The starting design is a helical minibinder of 87 residues, and it has no reliably predicted position on its target, a DUF4160 domain-containing protein.

Target sequence: MPPVAREGVFEFRVYAHEAAYEPPHVHVVFGGEQVRINLNSGEFMEKPPPGKEGAIREAFARHAAEIRRKWDEIHGARRRREGS

Starting design: MSKIELFKRVLKSKKFRKFYKKYSKFIEKNLRKYNSDESFKELARQIRRFLARNSDEDGMEIFERLRADFQKEWPEIERRRRRAASQ

In silico complex, binder last:
Amino acid sequence: MPPVAREGVFEFRVYAHEAAYEPPHVHVVFGGEQVRINLNSGEFMEKPPPGKEGAIREAFARHAAEIRRKWDEIHGARRRREGS
Amino acid sequence: MSKIELFKRVLKSKKFRKFYKKYSKFIEKNLRKYNSDESFKELARQIRRFLARNSDEDGMEIFERLRADFQKEWPEIERRRRRAASQ
Repeated sequence: MPPVAREGVFEFRVYAHEAAYEPPHVHVVFGGEQVRINLNSGEFMEKPPPGKEGAIREAFARHAAEIRRKWDEIHGARRRREGS
Repeated sequence: MSKIELFKRVLKSKKFRKFYKKYSKFIEKNLRKYNSDESFKELARQIRRFLARNSDEDGMEIFERLRADFQKEWPEIERRRRRAASQ
């Protein structure tokens, strides 16, 4: 799937298949690295490389609404209970 | 069955066979290195980093599906273990 947003070296990606018990999140892909951000809390789910945290936070902040809309679009069935 | 053992079974299953064959050397190395339930999160991180370094977005999509399938199965396995231990 194409990235939801790009800014400089950062690509923000949302995948169609996600673990049911994980919070909504986005993958930040850059320079052979990947970390995830929790969309509810805004916090990193993995520690970013040294020196990259601030830049990622700024880029995420600029695109956060767009990323959340794409998450909701892809995972729109979240309202209905699954399993049992 | 431990969490890492279930993950290995899911990873080697028919559903994910192409993914496993493509990266079997890397996967087996990391399964030996990260071989406990406490290390499972780090194993998943290393696989995601590896896929990012190889620019393998199709592989990343497959891996996220594998994690979703694994997470769906693990709570049921844990319940069975607890029932067996108490009964």

Nobody has measured binding here: every structure and outcome is a computed prediction. Each candidate carries mutations in the binder and is compared with the template, the best design so far.

Does E64A+R67N make the binder less effective?

Result: Yes, predicted binding is weaker. Two charged side chains leave helix 4, but neither design settles convincingly on the target, so contacts cannot explain the loss.

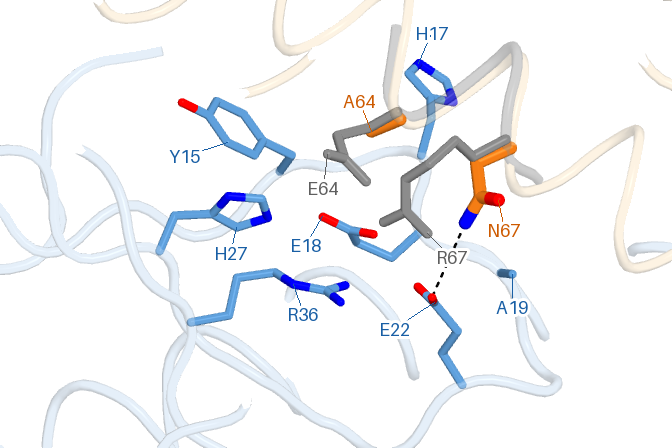
E64A+R67N near target Tyr15, Glu22 and His27, with old side chains gray, new ones orange and target residues blue. Dashes in these pictures mark polar contacts in a single prediction; the description keeps to bonds found in a majority of the models.

Is binding preserved, improved or reduced after R49H+E61T?

Result: Reduced, in the prediction. Helix 3 loses an arginine and helix 4 a glutamate. The placement stays uncertain, and neither mutation can be singled out.

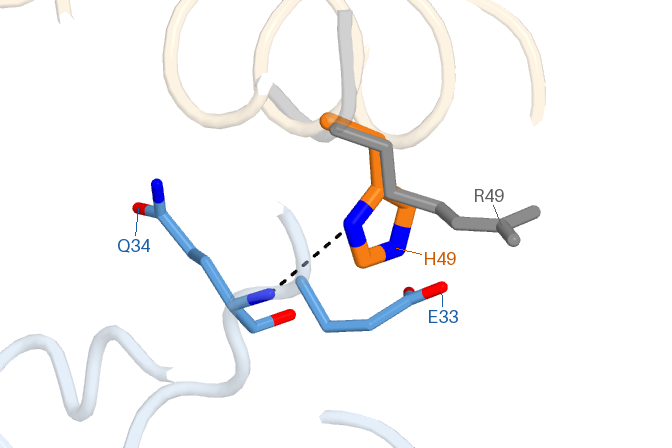
R49H beside target Glu33 and Gln34.

Which tag suits A52G+Q71A: better, worse or tie?

Result: Worse, as computed. Side chains shrink in helices 3 and 4. Glycine can destabilize a helix, but there is still no dependable interface to interpret.

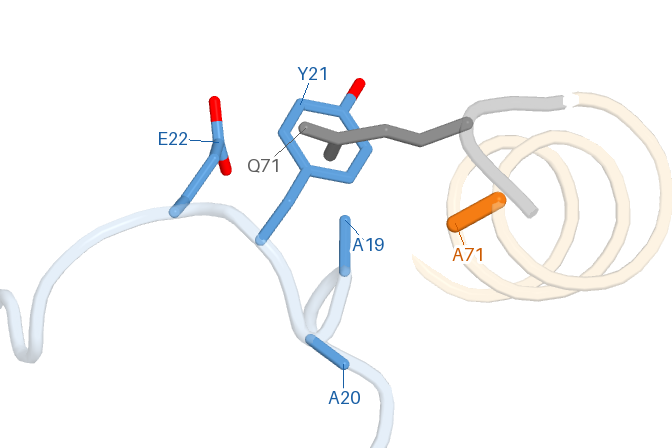
Q71A near target Ala19 and Tyr21.

Would Q71Y tighten or loosen the grip on the target?

Result: Tighten it greatly, the model predicts. The binder now takes a definite position, with Tyr71 of helix 4 against target Ala19 and Tyr21. An aromatic ring probably offers this loop a broader packing surface than glutamine or alanine can. This candidate becomes the template.

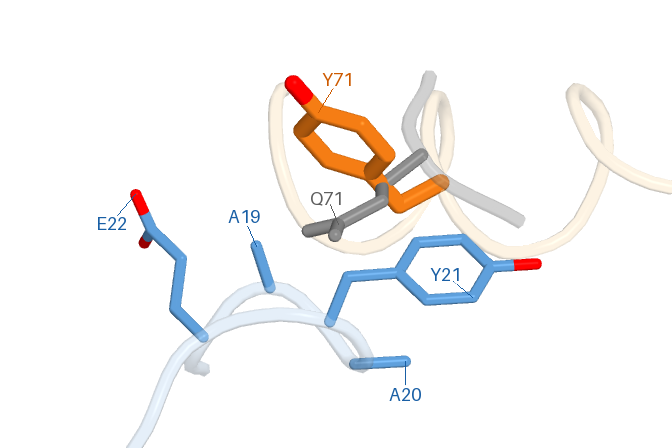
Q71Y near target Ala19, Tyr21 and Glu22.

Does M60L leave the binder less effective?

Result: Yes, predicted binding falls sharply. Met60 in helix 4 rests against target Tyr15, and with leucine the whole placement becomes uncertain. Both are hydrophobic, so methionine's flexible, unbranched shape may be what fits.

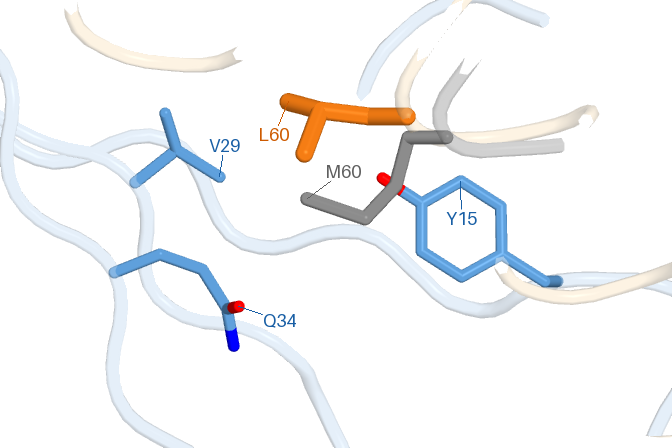
M60L with target Tyr15, Val29 and Gln34.

Does E61W preserve, improve or reduce binding?

Result: Predicted binding is greatly reduced. Glu61 in helix 4 lies against target Tyr15 and hydrogen bonds to the backbone of target Ala16. Tryptophan leaves no trustworthy arrangement, perhaps because its large ring is hard to accommodate.

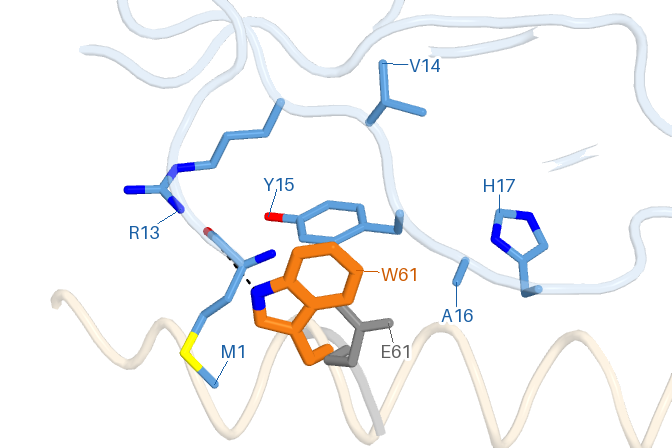
E61W with target Tyr15, Ala16 and His17.

Is E57I better, worse or a tie?

Result: Far worse, as modelled. Glu57 in helix 4 leans on target Arg13, forms a salt bridge with it and hydrogen bonds to target Tyr15. Isoleucine can make neither polar link, which plausibly explains why the binder loses its defined position.

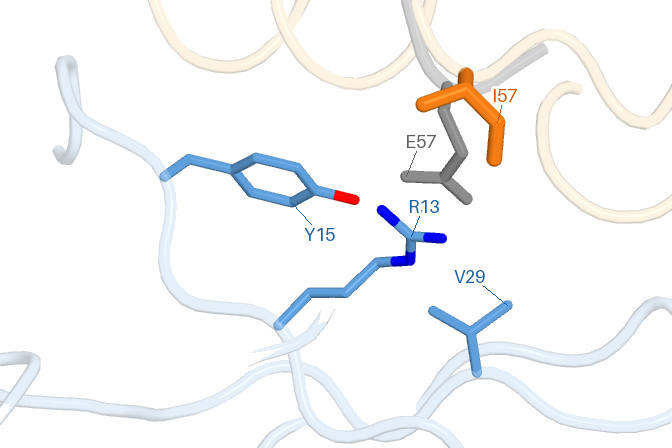
E57I with target Arg13, Tyr15 and Val29.

Would E61I tighten or loosen the binder's hold?

Result: Loosen it, by prediction. Isoleucine keeps the packing against target Tyr15 but drops the hydrogen bond to the target's Ala16 backbone. That lost bond may matter in this template, as may isoleucine's branched shape.

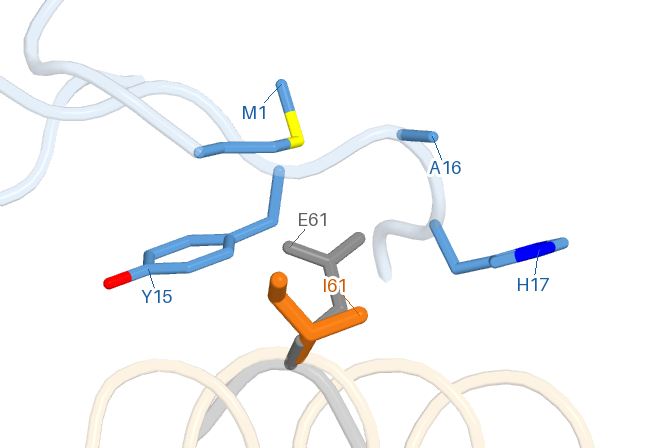
E61I beside target Tyr15 and Ala16.

Does R48V+E57D render the binder less effective?

Result: Yes, much less so in the model. Arg48 in helix 3 lies across target Gln34 and Arg36, hydrogen bonding to the former and forming a salt bridge with target Glu46. Valine cannot supply those bonds, while Asp57 has less reach than glutamate toward target Arg13 and Tyr15. Either change could explain why no clear docking remains.

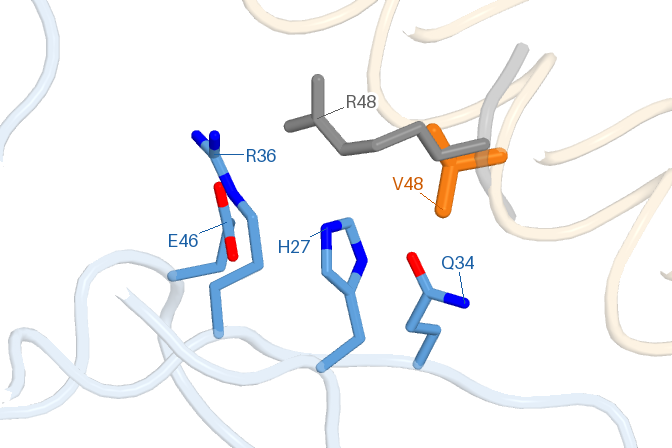
R48V with target Gln34, Arg36 and Glu46.

Is binding preserved, improved or reduced following R45H+R67M?

Result: Improved, as predicted. His45 in helix 3 packs against target Glu46, as arginine did. In helix 4, Met67 only grazes target Ala19, whereas Arg67 paired with target Glu22 but sat near the positive target Arg36. Relieving that repulsion may help, though the mutations are not separated. Although binder Arg48 loses its hydrogen bond and salt bridge, both mutations join the template.

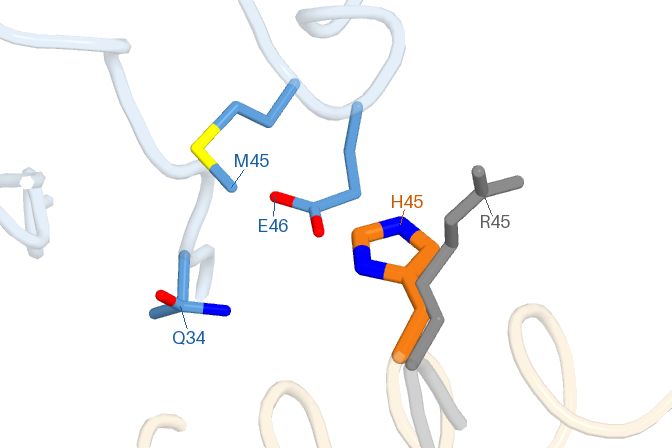
R45H near target Gln34 and Glu46.

How should we tag R65E+K72R: better, worse or tie?

Result: Far better, by computation. In helix 4, Glu65 keeps arginine's contact with target His17, and position 72 has no lasting target partner before or after. Elsewhere, binder Ala68 gains packing with target His17, and binder Trp74 with target Tyr21. The helix may sit more snugly along this loop, but credit belongs to the pair, and both are carried forward.

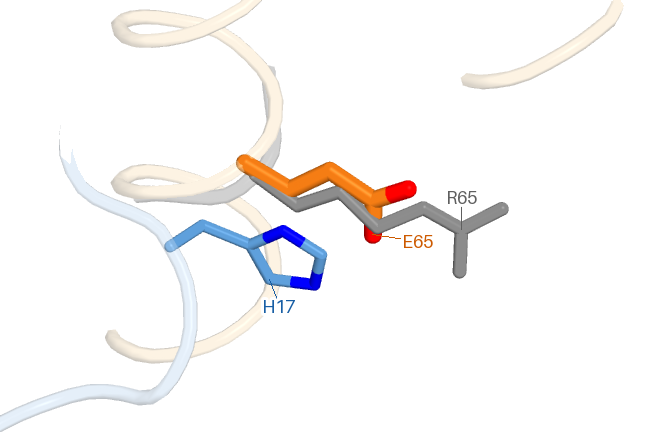
R65E beside target His17.

Would R49T+E64A tighten or loosen the grip?

Result: Loosen it greatly, in the prediction. Binder position 49 trades a salt bridge with target Glu33 for a hydrogen bond to target Gln34, and position 64 keeps target Tyr15 but loses His27. New contacts from binder His45, Arg48 and Ala52 to target Gln34 or Glu46 apparently fail to compensate.

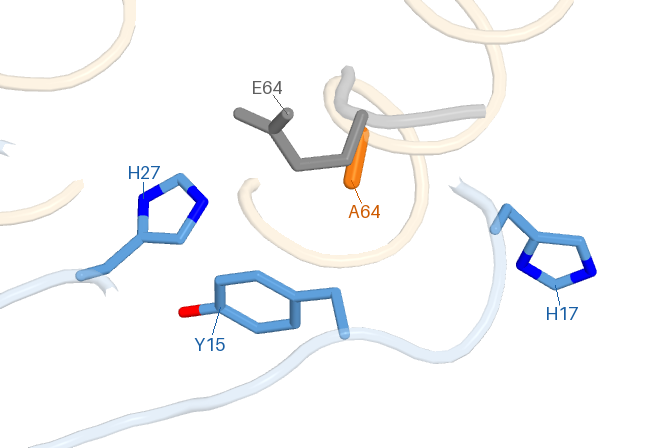
E64A with target Tyr15, His17 and His27.

Does E78D make the binder less effective?

Result: No, it is predicted to be about equally effective. Glu78 in helix 4 merely brushes target Tyr21, so the shorter aspartate, with no consistent contact, probably gives up little. The template stays.

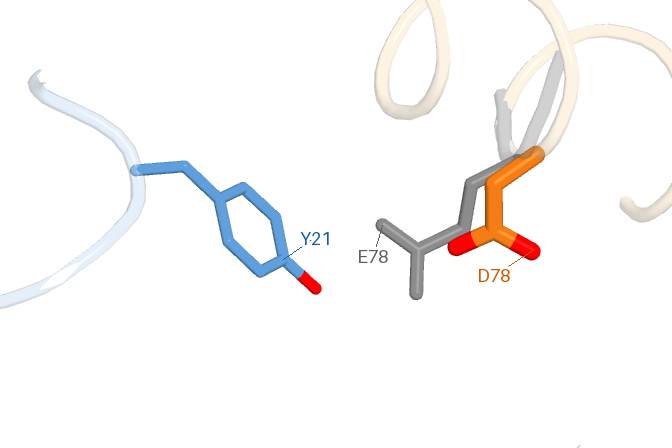
E78D near target Tyr21.

With K21R+H45F, is binding preserved, improved or reduced?

Result: Preserved, as modelled. Binder position 21, in helix 2, makes no persistent target contact either way, and Phe45 meets target Glu46 as histidine does. Binder Arg53 gains packing against target Gly32 without evident benefit, and neither mutation is kept.

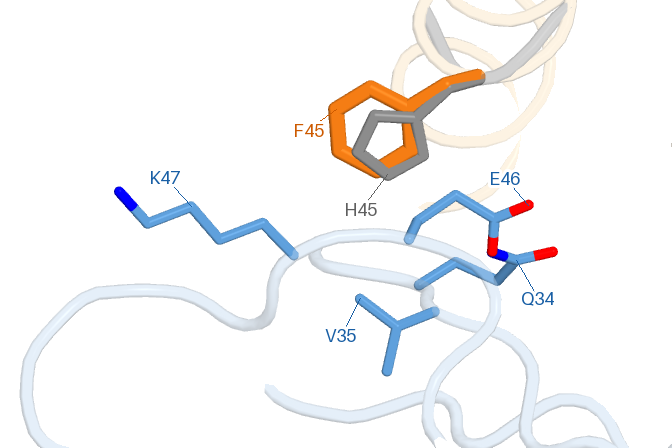
H45F with target Gln34, Glu46 and Lys47.

Does R48V+R53T rate as better, worse or a tie?

Result: Far worse, by prediction. In the template, Arg48 lies against target Gln34 and Arg36, while Arg53, also in helix 3, just skims target Gly32. The candidate cannot be placed with confidence. Suspicion falls on R48V, now part of two large losses, but it has not been tested alone.

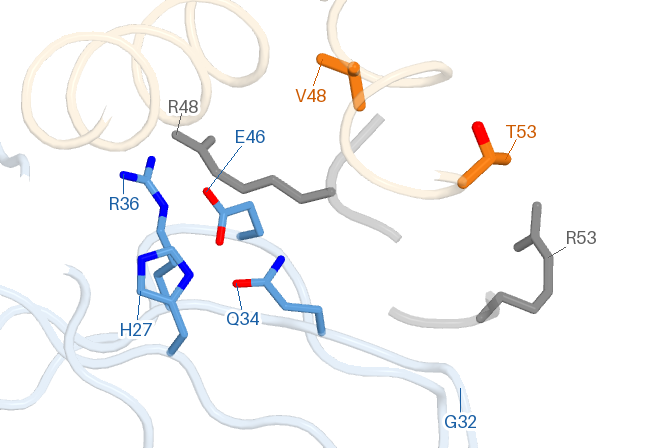
R48V+R53T laid onto the template's pose, with target Gly32, Gln34 and Arg36.

Would E61M tighten or loosen the hold on the target?

Result: Likely neither, the model suggests. In this template Glu61 packs against target Tyr15 without the earlier backbone hydrogen bond, and methionine retains a faint touch. A flexible, unbranched chain may fit more easily than tryptophan or isoleucine, although those were tried in an earlier template. Glu61 stays.

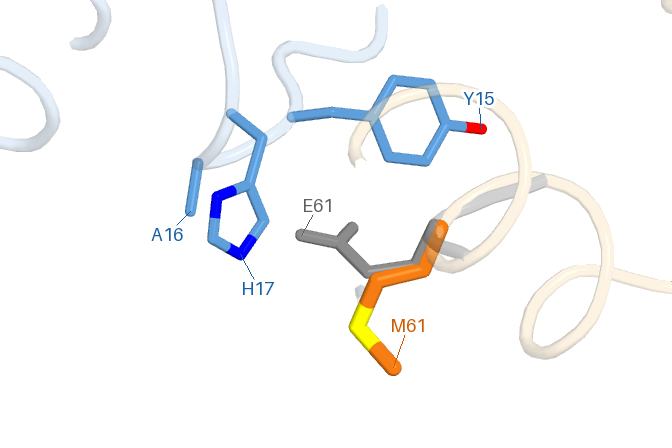
E61M with target Tyr15, Ala16 and His17.

Is the binder less effective with A68Y?

Result: No, expected binding is about equal. Like alanine, tyrosine at this helix 4 position contacts target His17, Glu18 and Ala19. Binder Trp74 and Glu78 gain hydrogen bonds to target Tyr21, and the contacts do not explain why no advantage follows. The template keeps alanine.

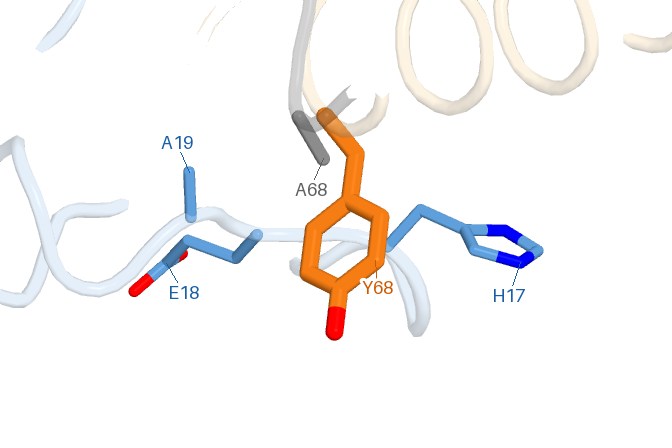
A68Y with target His17, Glu18 and Ala19.

Does H45S+E64L preserve, improve or reduce binding?

Result: Computed binding is greatly reduced. Binder Ser45 scarcely reaches target Glu46, while Leu64 keeps glutamate's packing with target Tyr15 and His27. Binder Arg48 regains its salt bridge, but Ala68, Tyr71 and Trp74 lose contact with target His17, Glu22 and Tyr21, respectively. Either mutation might shift helix 4 along the loop.

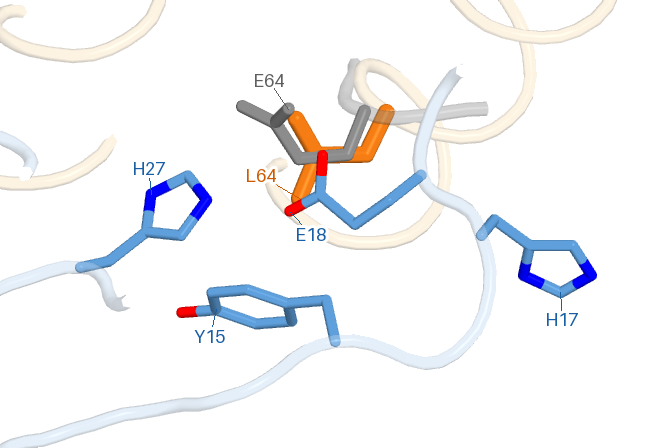
E64L with target Tyr15, His17 and His27.

Which label fits E64S: better, worse or tie?

Result: Worse, as predicted. Serine still meets target Tyr15 but loses target His27, although binder Arg48 again pairs with target Glu46. This single mutation suggests that glutamate's reach matters, and its charge may matter too.

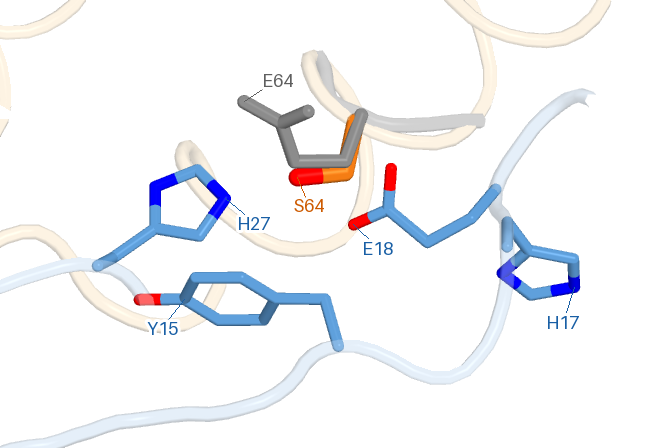
E64S beside target Tyr15 and His27.

The best design overall is therefore R45H+R65E+R67M+Q71Y+K72R, with a confidently modelled interface and far better predicted binding than the start.

Final design: MSKIELFKRVLKSKKFRKFYKKYSKFIEKNLRKYNSDESFKELAHQIRRFLARNSDEDGMEIFEELMADFYREWPEIERRRRRAASQ

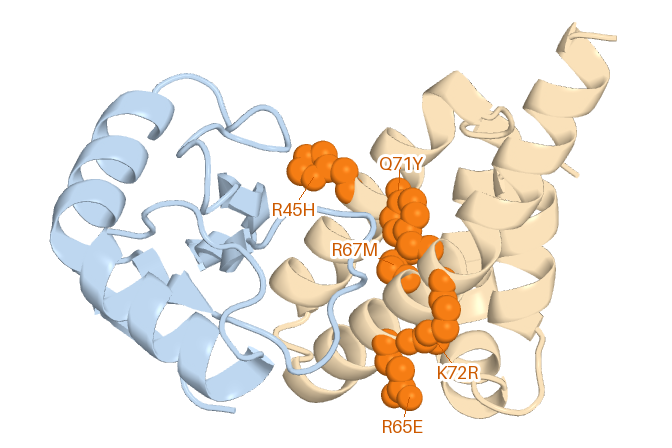
The final complex, with the target pale blue, the binder pale orange and side chains that differ from the start as orange spheres.

So what does this target want? The predictions favor a helix laid along its loop from Tyr15 to Glu22. The clearest preference is for tyrosine at binder position 71, which joins Trp74 and Pro75 around target Tyr21. Binder Ala68 fits against the same loop, with tyrosine tolerated. Around target Tyr15, the predictions favor a flexible Met60, an unbranched glutamate or methionine at 61, an acidic Glu57 to pair with target Arg13, and Glu64 to reach target His27.

On helix 3, the favored arrangement has long arginines at 48, across target Gln34 and Arg36, and at 49, paired with target Glu33, plus histidine or phenylalanine at 45 against target Glu46. That evidence comes from paired mutations, as does the support for a neutral Met67 and for Glu65 with Arg72 in the binder.

The predictions argue against leucine at binder position 60, isoleucine at 57 or 61, tryptophan at 61 and serine at 64, and less certainly against shortening Arg48 or Arg49. They also caution against trusting any one added hydrogen bond or salt bridge, since several candidates gain one without any rise in predicted binding.